The target was a bacterial DUF4410 domain-containing protein, with this sequence: MKKIIAGFVLSAAFMATNAMAGPFGLEMGMSLKEIGGKPEKLRNGVYKIVNVPKPHSAFEFYAVKVGPKSGLCWLKAIGKDIQTNSFGTGIKSAFNEMEKKLESIYGKHQRIDVLYNGSIWSEPNEWVMALLKKERVLGAIWEESKGSSLPPNLKQVALVTGATALDKGYIAIEYSFKNEDACNAELAAQEDEAL

Its site consisted mostly of loops, with a few helix residues and a little strand. The binder was an antibody Fv, which started as: VH: QLQLQESGPGLVKPSETLTLTCTVSGGSISVGSYDSVWIRQPPGKGLEWIGHIDHSLDTNYNPSLKSRVTVSVDTSKNQFSLKLNSVAATDTALYYCARDSTPRSSGLIGIWGQGTLVTVSS VL: QSALTQPASVSGSPGQSITISCTGTSSDVGVGNYVSWYQQHPGKAPELMIYKASKRPSGVSDRFSGSKSGNTASLTISGLQAEDEADYYCSSLTSSNTYVFGGGTKLTVL

Co-folded model of the target and the binder:
Amino acid sequence: MKKIIAGFVLSAAFMATNAMAGPFGLEMGMSLKEIGGKPEKLRNGVYKIVNVPKPHSAFEFYAVKVGPKSGLCWLKAIGKDIQTNSFGTGIKSAFNEMEKKLESIYGKHQRIDVLYNGSIWSEPNEWVMALLKKERVLGAIWEESKGSSLPPNLKQVALVTGATALDKGYIAIEYSFKNEDACNAELAAQEDEAL
Amino acid sequence: QLQLQESGPGLVKPSETLTLTCTVSGGSISVGSYDSVWIRQPPGKGLEWIGHIDHSLDTNYNPSLKSRVTVSVDTSKNQFSLKLNSVAATDTALYYCARDSTPRSSGLIGIWGQGTLVTVSS
Amino acid sequence: QSALTQPASVSGSPGQSITISCTGTSSDVGVGNYVSWYQQHPGKAPELMIYKASKRPSGVSDRFSGSKSGNTASLTISGLQAEDEADYYCSSLTSSNTYVFGGGTKLTVL
């Protein structure tokens, strides 16, 4: 009797102990204090976090957006530096590996792999140059409207790539929570109070 | 036709801050993948790249100037700006703003303003 | 600071061909085909003549051609004309996503 009730209490504790339910141990609506890790302010409502509850070895640091009422509404995990050749082999390999991991979690996604029309950086050995100049996109998007299996609080997950030099780049993951629109409105209103 | 026009003071005192503005006409500064660039040319001397800002607001600066320079964008005015702190006589130059000649040619410095002379004098 | 070496001056007679060199390092000119050439007439802004080491923008005469080998880029002007008298600058993107100009070359048409 007590052990069966304890099993239900444990199940309720799983639902009530939400610290481990979100990406990297962070959940929608957390206050800056609850997020912890001595956040460093980057801009209005956006903070750099080095220490998250559940870190992943692929990432060097994190950025969070926190609304005054909405709390945590957006999270970006920034990947460690990736050495690559001009064809982008290192960046592509890291992207493909993470794409598979995220697909196992969130299911079906839409891949974006394009060089923008009219870019002069169209040769194969200019792949990193095109990425560096933001005339190429390699990314993947998970959304329920596109058949993804997202947790209830996530609106979108995006895997993105970038270059910081002609031989160096990174991957990043952006998490948009369902409260993001309210969060953005709160932060915009707060800034407009200075007018 | 995309056109660029520099504006700002012609004379600045040593140790003060130089602020220049580039006004873009015939196209939007916020559309496409453009680099917005500042270059200078001391009288009788060659071209020196100062820095640039892209459409994502990422900046790159000449290492010799990086500690003193800021480039910024005001999309509502279709302008981008140069701020150079603690000027000295060696900062006397003709200042150009420039950008890509067409969309998707980022990394080229294809369209230039007419230039504005800035003299640093005590 | 200038990292690219150009001759200070070159000269030629009308109808001749001349070549202007631009020498850098494996960290700039040698990185790839990211070299550009600019023509500057007195009192005027520079004008892009060559990009990606060898390509001409629309409207640039085919008398202008560019090439690159290793750490040296070259601008060649054939069939020299009086209006070609100007200052010429090379530039390169560096491996660190910065730009560097050459010191410039004054072309005199005799």

Binder residues carry H: or L: for the heavy or light chain and are numbered sequentially along each chain; target residues have no prefix. The site offered hydrophobic side chains (Ile120, Trp121, Met129, Leu132, Leu166), adjacent lysines (Lys133, Lys134) and several acids, including Glu126, Glu135 and Asp167. All structures and outcomes here were computed predictions, not laboratory measurements. Each variant was compared with the baseline, the best design up to that point.

The H:S106Q edit in CDR-H3 compromised predicted affinity for the target. The serine had hydrogen-bonded to Glu135 and made backbone hydrogen bonds with it and Trp121. Glutamine kept only the backbone bond to Glu135 and the packing against Lys133, while nearby H:Arg104 lost its hold on Ser119, Ile120 and Glu135. The longer side chain probably unsettled the loop.

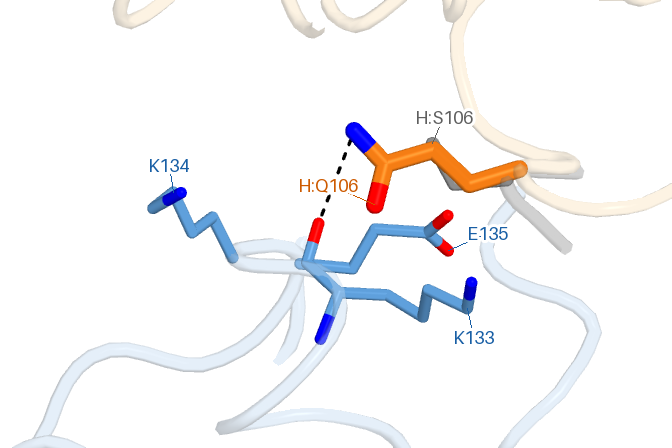
H:S106Q, with the old side chain gray, the new one orange, and target residues Lys133, Lys134 and Glu135 blue. Only one of the repeated predictions is pictured each time, with dashes for its possible hydrogen bonds; the text goes by what most predictions agree on, which may be fewer bonds.

Swapping in L:N97D, in CDR-L3, left the Fv a far weaker binder in the prediction. Asparagine had rested against Leu132 and hydrogen-bonded to Lys133. An acid might seem a natural partner for that lysine, but the variant could not be placed reliably, so its contacts offered no explanation.

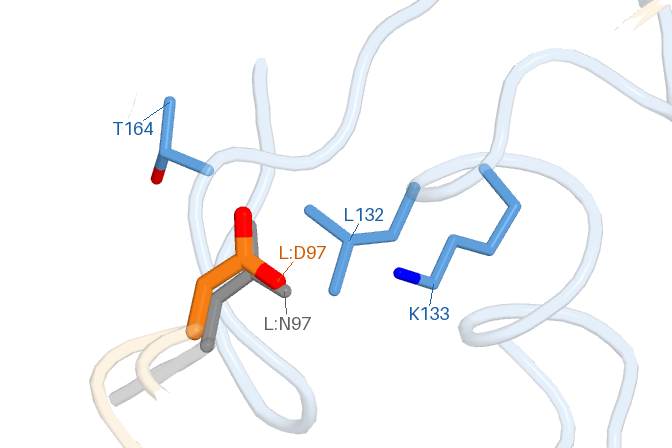
L:N97D beside Leu132, Lys133 and Thr164.

There was reason to expect that L:K52V, in CDR-L2, made binding much weaker. The lysine had formed a salt bridge with Glu126, hydrogen-bonded to the Ile120 backbone and lain against Ile120 and Trp121. No dependable complex emerged with valine, which has neither the reach nor the charged tip for those polar contacts.

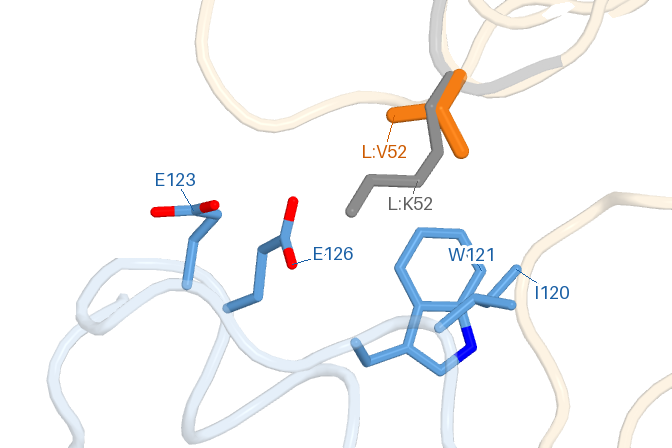
L:K52V laid onto the baseline pose, with Ile120, Trp121, Glu123 and Glu126.

When H:D35Y was introduced in CDR-H1, the modelled complex was weaker. Tyrosine touched Lys133 but could not replace the aspartate's salt bridge to it, and H:Arg104 lost its backbone bond with Ile120 and its contact with Glu135. This lysine seemed to need an opposite charge more than extra surface.

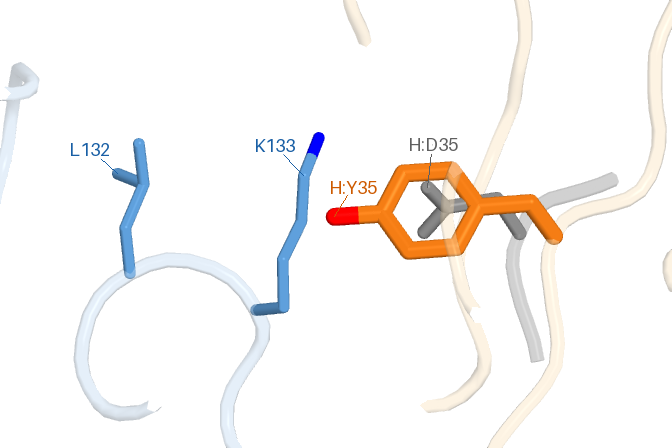
H:D35Y near Leu132 and Lys133.

The H:S106F edit lowered predicted affinity. The serine's hydrogen bonds with Trp121 and Glu135 gave way to an uncertain binding arrangement. As with glutamine, a larger side chain may have been hard to accommodate in this part of CDR-H3.

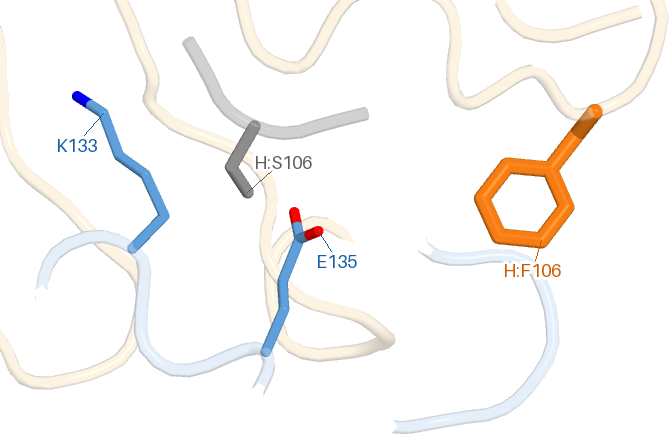
H:S106F superimposed on the baseline pose, with Lys133 and Glu135.

Swapping in L:N97M was predicted to leave a weaker binder. Methionine kept the contact with Leu132 and reached Ala165 and Leu166, but gave up the hydrogen bond to Lys133. The backbone bond between L:Ser95 and Leu166 also disappeared. Together with the aspartate result, this suggested that the position suited a neutral, polar amide better than either a charge or added hydrophobic packing.

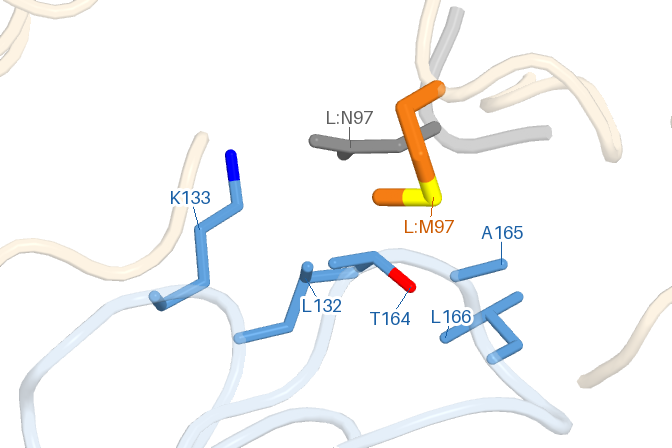
L:N97M among Leu132, Lys133, Ala165 and Leu166.

H:S106Y was expected to make binding weaker. Tyrosine has a hydroxyl, as serine does, but holds it much farther from the backbone, and no reliable contacts could be assigned in place of those with Trp121, Lys133 and Glu135. Every replacement tried here was larger than serine, which pointed to a limit on size.

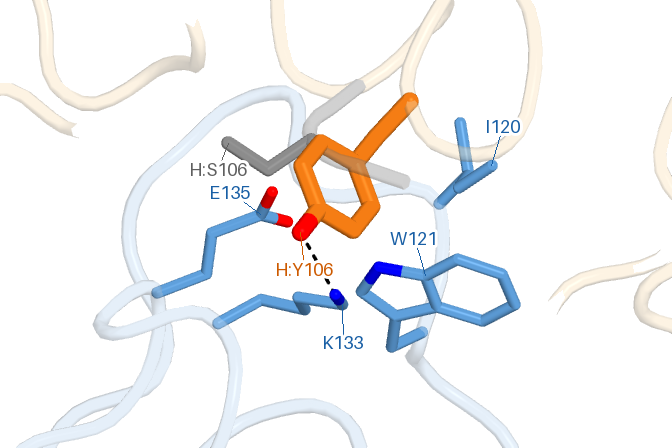
H:S106Y with Ile120, Trp121, Lys133 and Glu135.

When H:D54Y was introduced in CDR-H2, the predicted complex was far weaker. The aspartate had joined H:Asp58 in salt-bridging Lys134, whereas the tyrosine variant had no well-defined position on the target. Lost charge and added bulk could both have contributed.

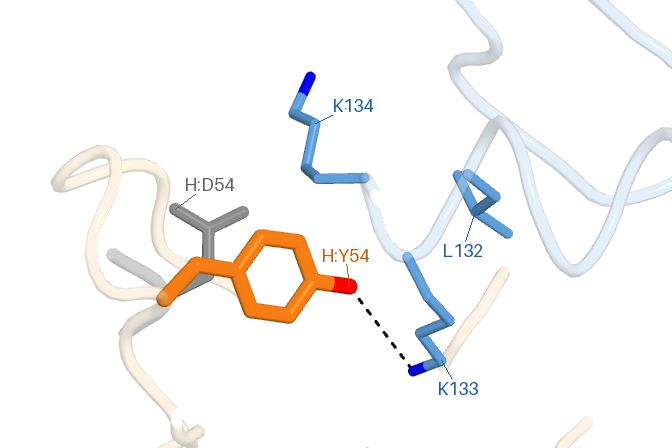
H:D54Y near Leu132, Lys133 and Lys134.

The L:S95K edit in CDR-L3 boosted predicted affinity, and this variant replaced the starting design as the baseline. Serine's contact had been a backbone-to-backbone hydrogen bond with Leu166. Lysine preserved it and added packing against Asp167. A long, positive side chain plausibly suited that acidic neighbour, and no existing contact was sacrificed.

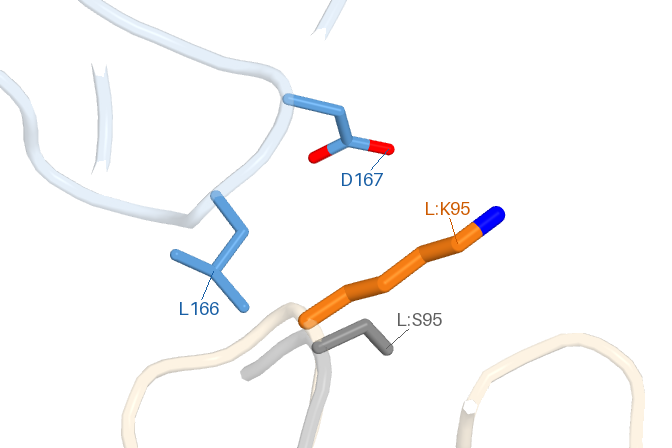
L:S95K beside Leu166 and Asp167.

Swapping L:Y34W into CDR-L1 of the new baseline gave a weaker binder in the prediction. Tryptophan met the same hydrophobic residues as tyrosine, namely Trp121, Met129 and Leu166, but L:Lys95 no longer lay against Asp167. The larger ring gained no partners and may have shifted the light chain's fit.

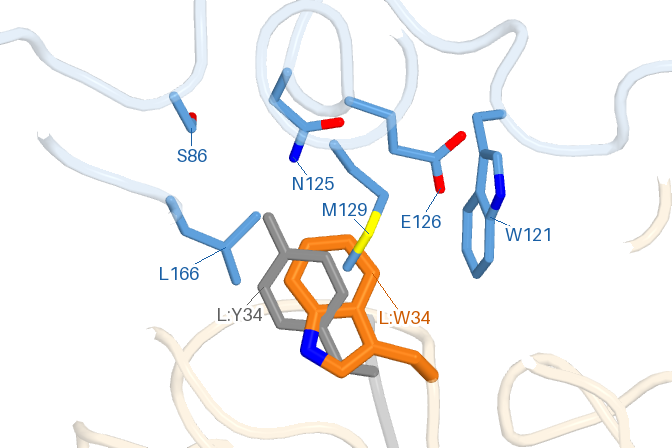
L:Y34W with surrounding residues including Trp121, Met129 and Leu166.

There was reason to expect much weaker binding from L:L93D in CDR-L3. Leucine had nestled against Met129 and Leu166, and with aspartate the Fv could not be positioned with any certainty. Burying a carboxylate against these nonpolar side chains would probably strip away its water without supplying a compensating partner.

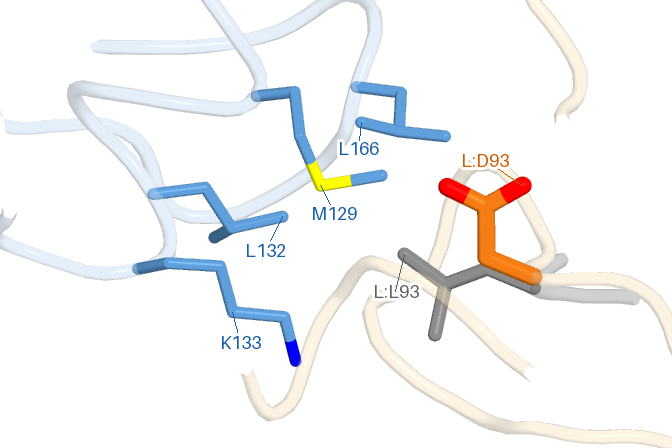
L:L93D overlaid on the baseline pose, with Met129, Leu132, Lys133 and Leu166.

When H:D35E was introduced in CDR-H1, the modelled complex was tighter, and the edit joined L:S95K in the baseline. Glutamate retained the salt bridge to Lys133 and also packed against that residue. Meanwhile H:Ser33 gained a hydrogen bond to Glu135 as H:Ser106 lost one. Unlike tyrosine, glutamate added reach while keeping the charge, which likely accounted for the difference.

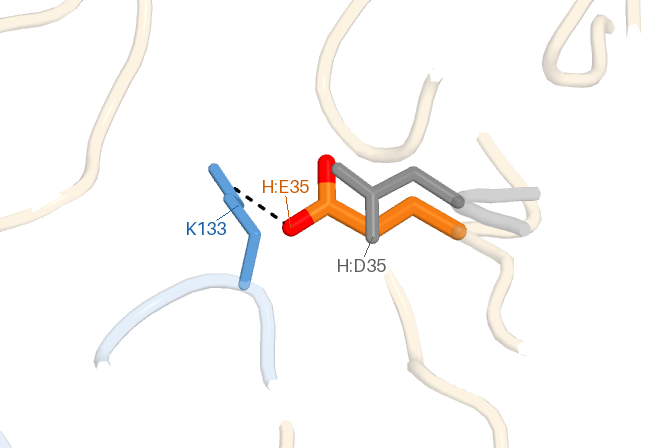
H:D35E next to Lys133.

The L:Y34W edit, repeated with H:Glu35 in place, again compromised predicted affinity. This time tryptophan kept Met129 and Leu166 but lost the tyrosine's contact with Trp121, and the framework residue L:Tyr51 came away from Ile120. The details differed between the two backgrounds, but in both the bigger ring appeared to disturb nearby packing.

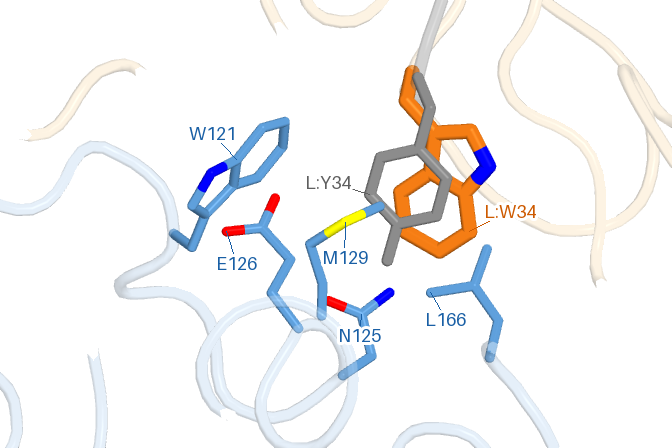
L:Y34W with Trp121, Asn125, Glu126, Met129 and Leu166.

Swapping in H:D54N reduced the computed strength of binding. Where aspartate had formed a salt bridge from CDR-H2, asparagine only grazed Lys134. Because the two side chains are nearly the same size, this variant implicated the charge more directly than the tyrosine had.

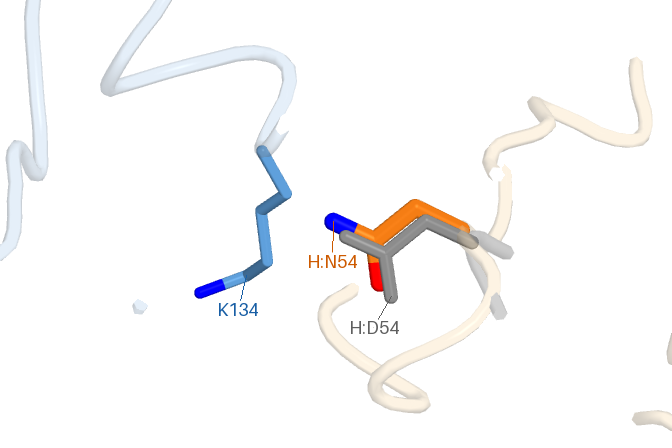
H:D54N beside Lys134.

H:D58S, also in CDR-H2, was expected to make binding weaker. The salt bridge to Lys134 became a hydrogen bond, and further hydrogen bonds appeared from H:Ser56 to Lys134 and from H:Ser106 to Glu135. These neutral contacts apparently did not make up for the lost charge pair.

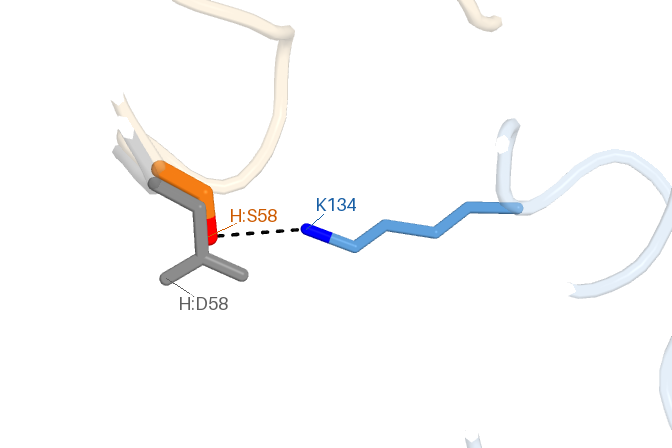
H:D58S beside Lys134.

The best design overall carried H:D35E/L:S95K and was predicted to bind far better than the start. Its interface was modelled with confidence and included a salt bridge from L:Lys95 to Asp167. Its sequence was: VH: QLQLQESGPGLVKPSETLTLTCTVSGGSISVGSYESVWIRQPPGKGLEWIGHIDHSLDTNYNPSLKSRVTVSVDTSKNQFSLKLNSVAATDTALYYCARDSTPRSSGLIGIWGQGTLVTVSS VL: QSALTQPASVSGSPGQSITISCTGTSSDVGVGNYVSWYQQHPGKAPELMIYKASKRPSGVSDRFSGSKSGNTASLTISGLQAEDEADYYCSSLTKSNTYVFGGGTKLTVL

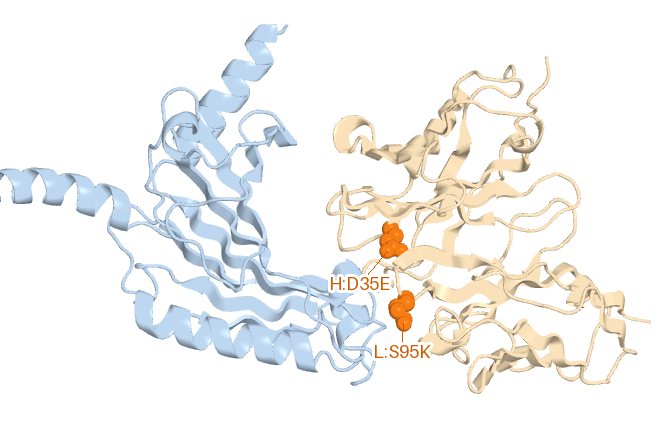
The final complex, with the target pale blue, the binder pale orange and the H:D35E/L:S95K side chains as orange spheres.

The predictions favored a binder that answered the site's charges. Lys134 was best met by aspartates at both H:54 and H:58, and Lys133 by an acid at H:35, preferably glutamate, supported by neutral hydrogen bonds from L:Asn97 and the unedited L:Tyr99. On the acidic side, L:Lys52 paired with Glu126 and L:Lys95 with Asp167. The hydrophobic patch of Trp121, Met129 and Leu166 suited tyrosine at L:34 and leucine at L:93, while a small serine at H:106 appeared to keep CDR-H3 seated against Ile120, Trp121 and Glu135.

The predictions disfavored neutralizing a salt bridge, enlarging H:106 or L:34, putting an acid at L:93 or L:97, and trading the L:97 amide for hydrophobic bulk. The favored edits each kept the residue's existing interaction and extended its side chain toward an oppositely charged target residue.